# Mutants of an antibody Fv against sarcosine oxidase subunit delta

The target is *Streptomyces* sarcosine oxidase subunit delta: MPDYIHCPNCPEKKPQPFSKVGPQEARFINEARGVQDGHGWWRCESRTPKGRCLWVQPHWRQAKGFSLPETFR

Starting Fv, with heavy (H:) and light (L:) chains each numbered sequentially: VH: QVQLQQSGPRLVRPSQTLSLTCAISGDSGDPYFYHWSWIRQSPSRGLEWLGRTYLRYGWLNDYAVSVKSRITVNPDTSRNQFTLQLNSVTPEDTALYYCARRHVNEPYFDIWGQGTLVTVSS VL: QSALTQPASVSGSPGQSITISCTGTSSDIGDDDDVSWYQQHPDKAPKVLLYEDSKRLSGVSSRFSGSKSGNTASLTISGLQAEDQADYHCSSYDEDRGIVFGGGTKLTVL

Modelled complex:
């Protein structure tokens, strides 16, 4: 069951489907943020005209989130 | 101040439909930011989440697997309320039923109704 | 049965500390900060005390603290008082089922 959370990358107020990140995303998050818990982060699964949304965050910690590089689209 | 007020019958016969209403009083806030749930409590099962309604491209629902074949949760925005229907009840559905609100960005239910004890018996 | 396992009852004397456990699988209680704790007095709805494993809501006494190790979350109540006598419920987020609850723990203050 996806979790529906407000995504700061999406232009609408609608909560967006989030799912736990996969291994490639987790490795990138760990390196980019200097953390070891990247496998516990969540990614917005909303679709844009350019592809999948790039926003990732710890489950409930939107302020710590960021956008993945375009290569993850 | 937001409050949830529950209403509905307290005795239902087996095979009938359990129907409850949760009325929202006060400022219900931005409808995109809240999920509206039904949760029940029994001595044998504790608290059990049943389902929710929430707004995206329209009002949507998610239901617990254990009840999804029998449950409907309906929003009624014109009356500022939402309802539970649980079909084909058995004595195992006897419980204290709560409605509850959760902000989409939080892991907890911050506002609960007063509870309605529903007994299913012949 | 309940998705999360709690002891059915615990007891303590005034002034003591007690701990209530909440155990799930790694998909229920794991790396996320998903655990919430609710207090429920008789004939009352549950009231949230802690969220994100250990954060207290405003107005909640610092006598209530939360922690997590592996797949087990714990609620600790220090300086136990008669008013702490209540049922306590944990909740977490399961990837497949959404928010799930423990079976509840009855705390008796003797």
């Amino acid at each position: 069951m996806p979790d529906y959370i407000h995504c700061p990358n999406c232009p609408e107020k609608k909560p967006q489907p989030f799912s736990k990140v996969g291994p490639q995303e987790a490795r990138f998050i760990n390196e980019a943020r200097g953390v070891q818990d990247g496998h516990g982060w969540w990614r917005c699964e909303s679709r844009t005209p350019k592809g999948r949304c790039l926003w990732v965050q710890p489950h409930w910690r939107q302020a710590k989130g960021f956008s993945l590089p375009e290569t993850f689209r | 101040q937001v409050q949830l007020q529950q209403s509905g019958p307290r005795l239902v016969r087996p095979s009938q439909t359990l129907s409850l209403t949760c009325a929202i009083s006060g400022d219900s806030g931005d409808p995109y930011f809240y999920h509206w749930s039904w949760i029940r409590q029994s001595p044998s099962r504790g608290l059990e989440w049943l389902g929710r309604t929430y707004l995206r491209y329209g009002w949507l629902n998610d239901y617990a697997v254990s009840v999804k074949s029998r449950i409907t949760v309906n929003p009624d925005t014109s009356r500022n309320q939402f309802t539970l229907q649980l079909n084909s009840v058995t004595p195992e559905d006897t419980a204290l039923y709560y409605c509850a609100r959760r902000h989409v960005n939080e892991p907890y239910f911050d506002i609960w109704g007063q509870g309605t004890l529903v007994t299913v018996s012949s | 049965q309940s998705a999360l396992t709690q002891p059915a009852s615990v007891s303590g004397s005034p002034g003591q500390s007690i701990t209530i456990s909440c155990t799930g699988t790694s998909s229920d209680i794991g790396d996320d900060d998903d655990v919430s704790w609710y207090q429920q007095h008789p004939d009352k709805a549950p009231k949230v005390l802690l969220y994100e494993d250990s954060k207290r809501l405003s107005g909640v006494s610092s006598r209530f603290s939360g922690s997590k190790s592996g797949n087990t979350a714990s609620l600790t109540i220090s300086g136990l008082q008669a008013e702490d006598q209540a049922d306590y419920h944990c909740s977490s987020y399961d990837e497949d089922r959404g928010i799930v609850f423990g079976g509840g723990t009855k705390l008796t203050v003797l």

All structures and outcomes described here are predictions, and none rests on a binding measurement.

## 1. H:Phe33Asp

H:Phe33, in CDR-H1, rests against target His6. Replacing it with aspartate is predicted to boost binding greatly. The aspartate hydrogen-bonds to His6, suggesting that this histidine prefers a polar partner. H:His35 also gains packing and a backbone hydrogen bond with target Tyr4, and H:Arg52 bonds to the backbone of target Pro2. This mutant becomes the parent sequence.

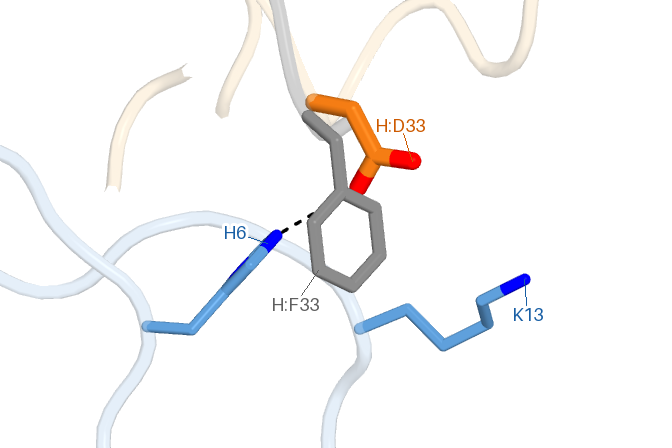
H:Phe33Asp, with the old side chain in gray, the new one in orange, and target His6 and Lys13 in blue. Here and below, any dashes link polar atoms that lie close in one sampled model; the discussion ignores those that don't recur across predictions.

## 2. H:Arg102Lys

In CDR-H3, H:Arg102 forms a salt bridge with target Asp3 and lies against target Trp60. With lysine here, predicted affinity is essentially unchanged. The lysine only grazes Trp60, and the salt bridge disappears along with hydrogen bonds from H:His35, H:Arg56 and L:Tyr93. The contacts do not explain why these losses are tolerated. The parent sequence keeps arginine.

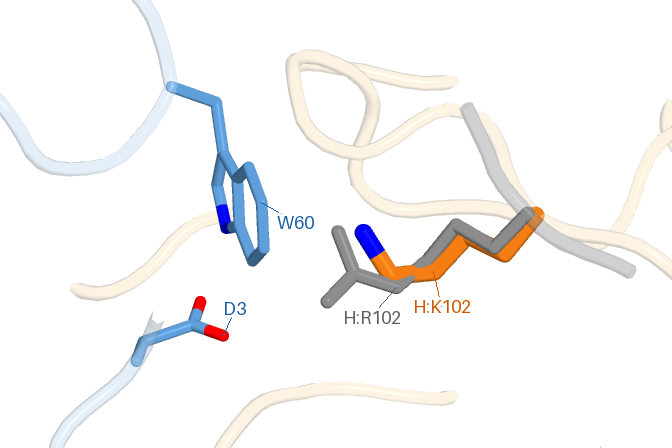
H:Arg102Lys beside target Asp3 and Trp60.

## 3. L:Tyr93Val

L:Tyr93, in CDR-L3, contacts target Asp3, Trp42, His59 and Trp60 and hydrogen-bonds to the backbone of target Met1 and Pro2. The valine mutant ranks far worse and is dropped. It yields no reliable model of the complex, so its contacts are unknown. A short, branched side chain probably cannot span the surface that tyrosine covers.

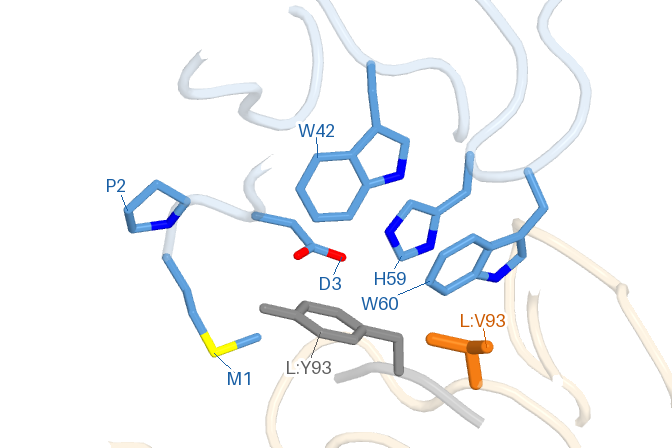
L:Tyr93Val with target Met1, Pro2, Asp3, Trp42, His59 and Trp60.

## 4. H:Pro107Phe

H:Pro107 of CDR-H3 sits against target Trp60. Phenylalanine at this position is strongly disfavored by the calculation, and proline stays. The mutant cannot be placed on the target with confidence. The larger ring may crowd Trp60, or the loop may need the backbone constraint of proline.

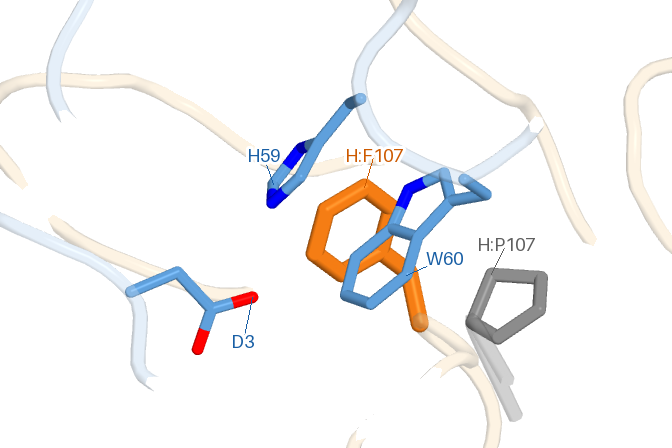
H:Pro107Phe laid onto the pose of the parent sequence, near target Asp3, His59 and Trp60.

## 5. H:Tyr54Phe

This mutation removes the hydroxyl from H:Tyr54, a CDR-H2 residue that packs against target Tyr4. Predicted affinity increases sharply. Phenylalanine keeps the Tyr4 contact, while H:Arg56 gains packing with target Pro17 and H:Tyr57 with target Glu12. Losing the hydroxyl may let the loop settle more closely against the target. The mutation joins the parent sequence.

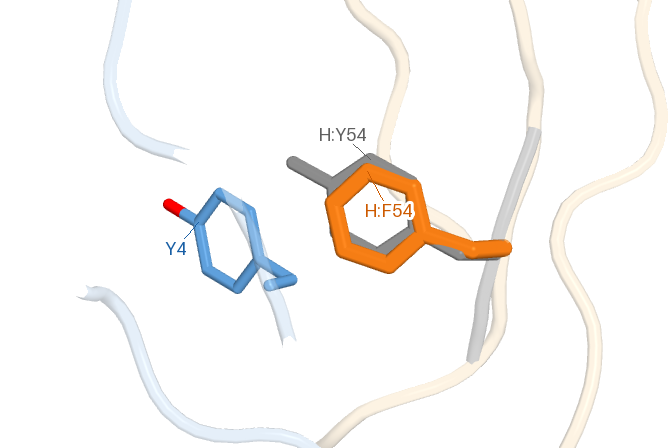
H:Tyr54Phe next to target Tyr4.

## 6. H:His35Arg

H:His35, in CDR-H1, touches target Tyr4 and hydrogen-bonds to its backbone. The arginine mutant is a much poorer predicted binder and is not kept. Arginine preserves both interactions and adds a salt bridge to target Asp3, but H:Trp49, H:Arg52 and H:Arg56 lose contacts with target Met1, Pro2 and Pro17, respectively. The longer side chain probably displaces its neighbors at a cost that the new charge pair cannot repay.

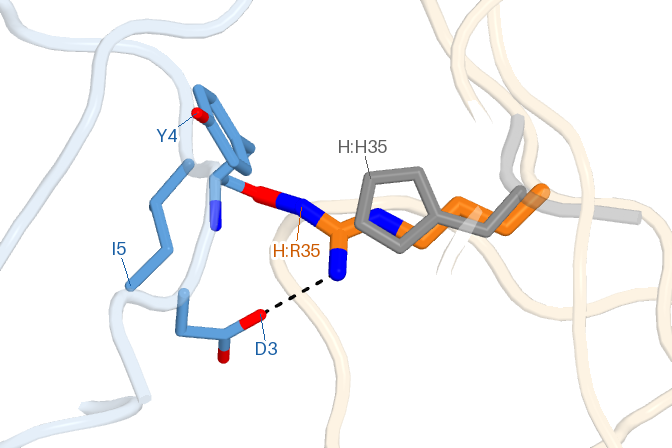
H:His35Arg with target Asp3, Tyr4 and Ile5.

## 7. H:Tyr32Gln, H:Phe54Tyr and L:Glu95Asp

H:Tyr32 (CDR-H1) lies along target Lys14 and Pro15, and H:Phe54 meets target Tyr4. L:Glu95 (CDR-L3) shares a backbone hydrogen bond with target Met1 and engages target Lys20 through packing and a salt bridge. Together, the mutations are predicted to diminish binding greatly, and none is retained.

H:Gln32 keeps only Lys14, and L:Asp95 keeps its polar bonds but loses the packing. H:Tyr54 still meets Tyr4, yet the contacts gained in mutant 5 vanish, as does the H:His35 hydrogen bond. Reversing that earlier mutation probably contributes, although the individual effects cannot be separated.

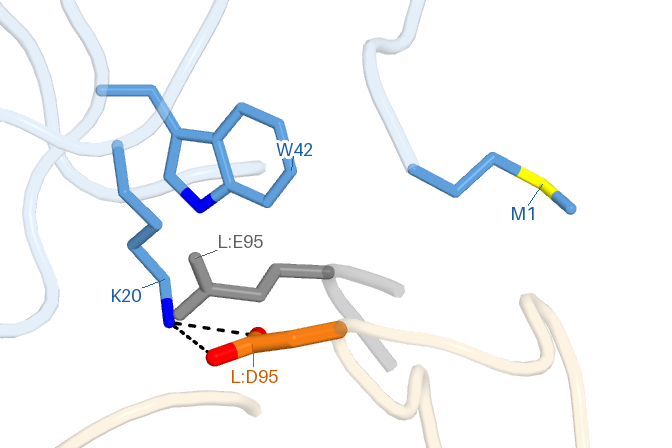
L:Glu95Asp with target Met1, Lys20 and Trp42.

## 8. H:Arg56Gly

From CDR-H2, H:Arg56 packs against target Tyr4 and Pro17 and hydrogen-bonds to target Gln16 and the Pro15 backbone. On mutation to glycine, predicted affinity decreases steeply, so arginine remains. Glycine merely brushes target Lys14. H:Leu60 now reaches Tyr4, but L:Glu95 loses its salt bridge to target Lys20. The arginine's combination of reach and hydrogen-bond donors appears to anchor this loop.

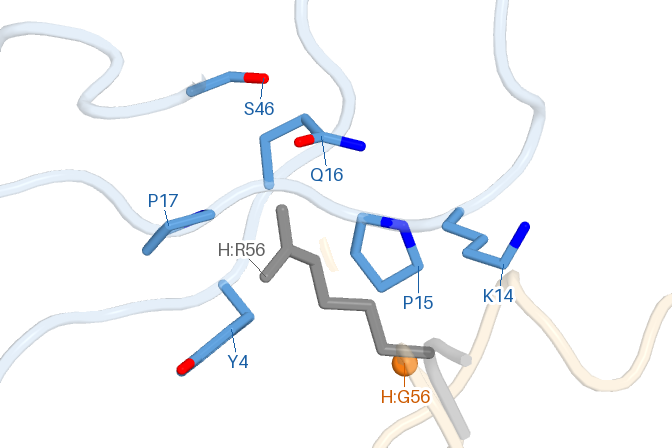
H:Arg56Gly with target Tyr4, Lys14, Pro15, Gln16 and Pro17.

## 9. H:Arg102Lys, L:Asp28Asn and L:Asp32Tyr

H:Arg102 contacts target Asp3 and Trp60 as before. In CDR-L1, L:Asp28 has no lasting target contact, while L:Asp32 forms a salt bridge with target Lys20 and touches target Gly40. The combined mutant ranks better and becomes the parent sequence.

L:Tyr32 lies against target Asp37 and His39, and L:Asp31 gains a hydrogen bond to His39. L:Asn28 still has no steady partner, and H:Lys102 only skims Trp60. Lost are the H:Arg52 bond to target Pro2 and the packing of H:Asp62 and L:Glu95 against target Met1 and Lys20, respectively. The new aromatic contact is a plausible source of the gain, but no mutant isolates it.

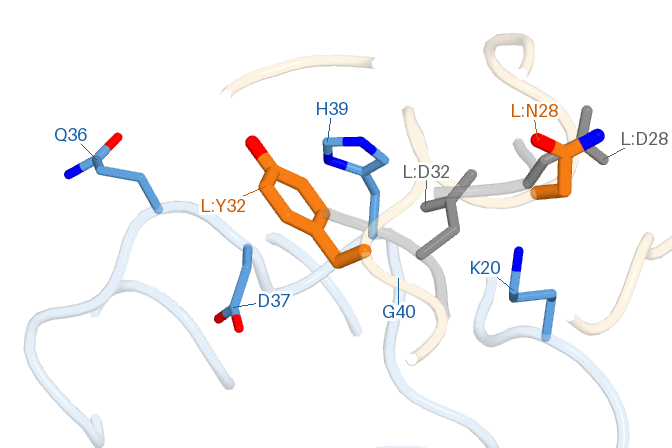
L:Asp32Tyr and L:Asp28Asn with target Lys20, Asp37, His39 and Gly40.

## 10. H:Arg52Tyr, H:Lys102Arg and L:Tyr93Phe

H:Arg52 (CDR-H2) pairs with the charge of target Asp3, H:Lys102 grazes target Trp60, and L:Tyr93 makes the contacts described for mutant 3. This combination is strongly disfavored by the calculation and is discarded.

H:Tyr52 gives up the salt bridge and scarcely reaches target Tyr4, while H:Arg102 regains Asp3 and Trp60. L:Phe93 keeps the ring contacts but loses the bonds to target Met1 and Pro2. H:Phe54 gains target Pro15, but H:His35 and H:Arg56 no longer pack against Tyr4. Since the exchange at H:102 is neutral in mutant 2, the other two mutations are the likelier causes.

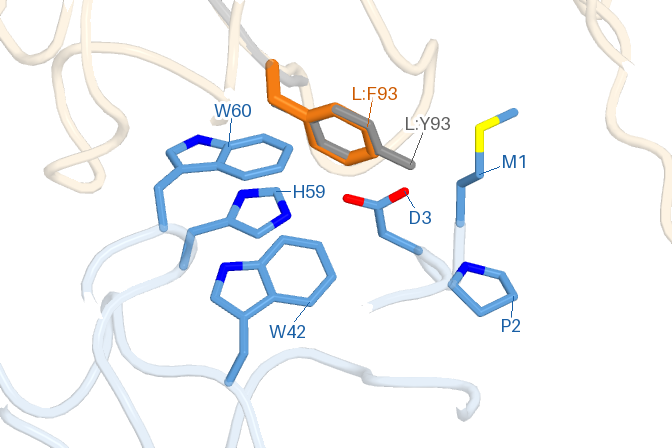
L:Tyr93Phe among target Met1, Pro2, Asp3, Trp42, His59 and Trp60.

## 11. H:Phe54Ile, L:Asp34Phe and L:Glu52Ile

H:Phe54 contacts target Tyr4. L:Asp34 (CDR-L1) touches target Trp60 and forms a salt bridge with target Arg61, against which L:Glu52 (CDR-L2) also rests. The triple mutant ranks far worse, leaving the parent sequence unchanged. No dependable bound arrangement emerges. Placing hydrophobic groups beside Arg61 may leave its charge uncompensated, and losing the ring at H:54 could also matter.

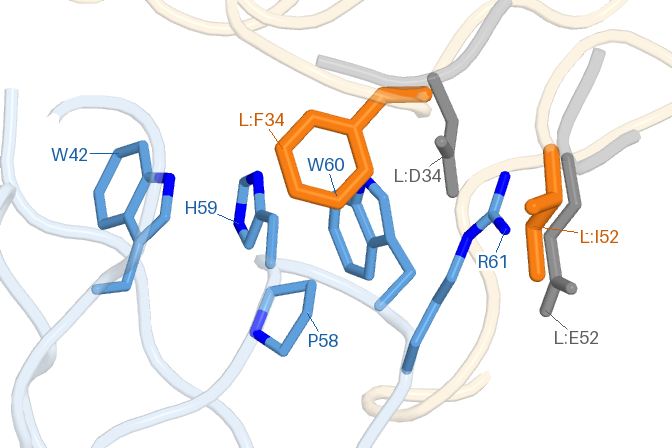
L:Asp34Phe and L:Glu52Ile laid onto the pose of the parent sequence, near target His59, Trp60 and Arg61.

## 12. L:Asp31Thr

L:Asp31 of CDR-L1 makes a salt bridge to target Lys20 and a hydrogen bond to target His39. Threonine is predicted to diminish binding substantially and is not adopted. It makes only glancing contact with target His39 and Gly40, and neighboring L:Tyr32 loses its hold on target Asp37 and His39. Scattered new heavy-chain contacts do not compensate. The carboxylate probably both attracts Lys20 and positions the loop.

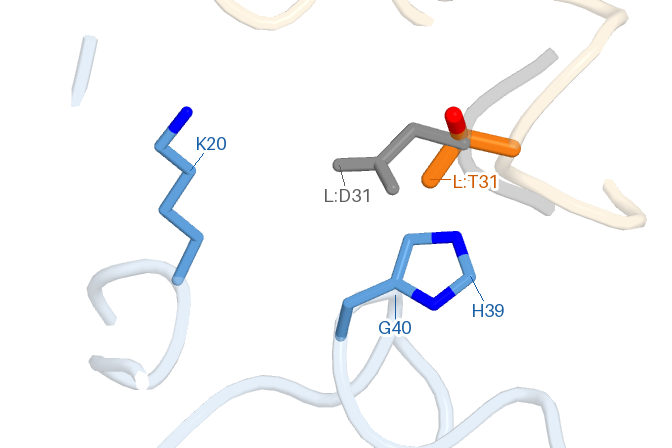
L:Asp31Thr with target Lys20, His39 and Gly40.

## 13. H:Leu55Ile

H:Leu55, in CDR-H2, has only marginal contact with target Pro15. The isoleucine mutant ranks about level with the parent sequence, which keeps leucine. Isoleucine touches Pro15 just as lightly, so the change in branching probably has little bearing on the interface.

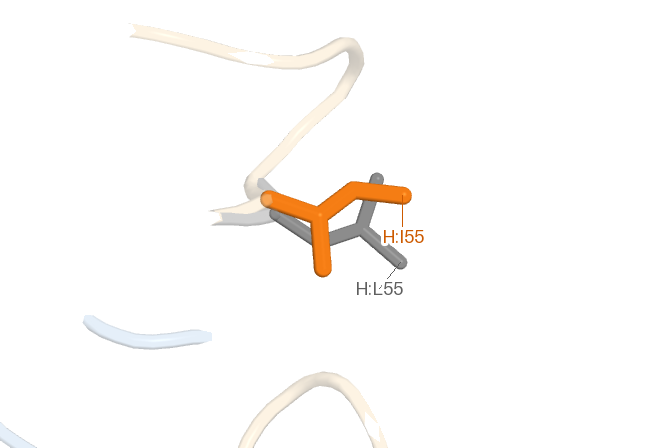
H:Leu55Ile, with no target residue close enough to be drawn.

## 14. H:Arg56Leu, H:Val104Ile and L:Arg97Phe

H:Arg56 engages target Tyr4 and Pro15 through Pro17, H:Val104 (CDR-H3) sits against target Ile5 and His6, and L:Arg97 (CDR-L3) brushes target Met1. Predicted affinity decreases for this combination, which is set aside.

H:Leu56 packs against target Tyr4, Lys14 and Pro15 without hydrogen bonds, H:Ile104 adds Pro15, and L:Phe97 remains peripheral. H:Asp33 loses its bond to His6, and H:Tyr57 lets go of target Glu12. Lost polar contacts may outweigh the new packing, in keeping with mutant 8, though no single mutation can be blamed.

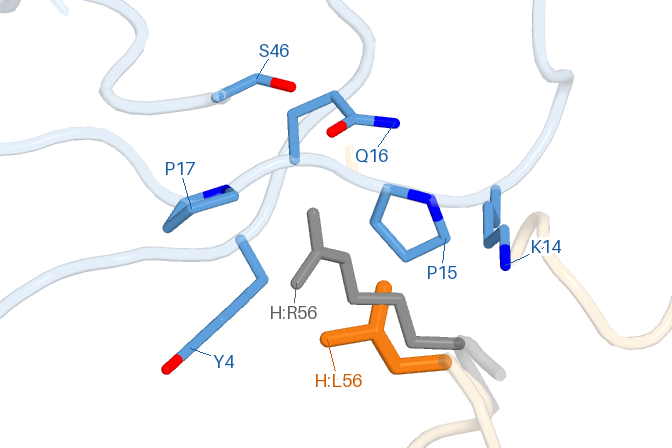
H:Arg56Leu with target Tyr4, Lys14, Pro15, Gln16 and Pro17.

## 15. L:Tyr93Leu

L:Tyr93 still bonds to the backbone of target Met1 and Pro2 and contacts target Asp3, Trp42, His59 and Trp60. The leucine mutant is a poorer predicted binder and is not carried forward. Leucine retains only His59 and Trp60, while the L:Asp31 salt bridge and the L:Tyr32 packing also disappear. The penalty is milder than for valine, perhaps because leucine fills more of the site, although the parent sequences differ.

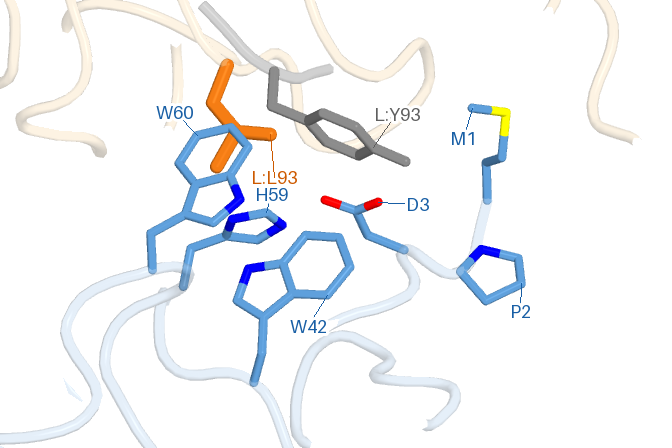
L:Tyr93Leu with target Met1, Pro2, Asp3, Trp42, His59 and Trp60.

## What the predictions favor

The best design overall is mutant 9, which carries H:Phe33Asp, H:Tyr54Phe, H:Arg102Lys, L:Asp28Asn and L:Asp32Tyr. It ranks far better than the starting Fv, and its interface is modelled with confidence.

Final sequence: VH: QVQLQQSGPRLVRPSQTLSLTCAISGDSGDPYDYHWSWIRQSPSRGLEWLGRTFLRYGWLNDYAVSVKSRITVNPDTSRNQFTLQLNSVTPEDTALYYCARKHVNEPYFDIWGQGTLVTVSS VL: QSALTQPASVSGSPGQSITISCTGTSSNIGDYDDVSWYQQHPDKAPKVLLYEDSKRLSGVSSRFSGSKSGNTASLTISGLQAEDQADYHCSSYDEDRGIVFGGGTKLTVL

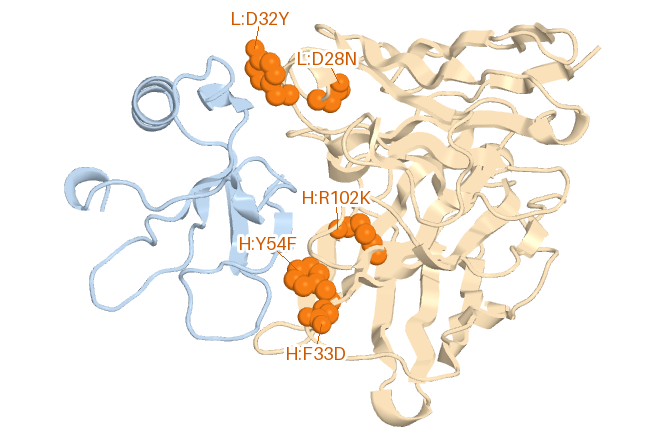
The final complex, with the target in pale blue, the Fv in pale orange, and side chains that differ from the start as orange spheres.

On the heavy chain, the predictions favor a close fit along the target's N-terminal region. That means a small hydrogen-bonding aspartate at H:33 for target His6, and histidine at H:35 with phenylalanine at H:54 for target Tyr4. Arginine at H:56 supplies both packing and hydrogen bonds across target Pro15 to Pro17. Beside target Trp60, compact H:Pro107 is preferred.

On the light chain, they favor tyrosine at L:93, which links the target's N-terminus to its aromatic cluster of Trp42, His59 and Trp60, and aspartate at L:31 for target Lys20 and His39. Support for tyrosine at L:32, acidic residues around target Arg61, and H:Arg52 opposite target Asp3 comes only from combined mutants and is less certain.

Conservative exchanges at H:55 and H:102 are tolerated. The calculations argue against adding bulk at H:35 or H:107, shrinking H:56 or L:93, and removing the charge at L:31.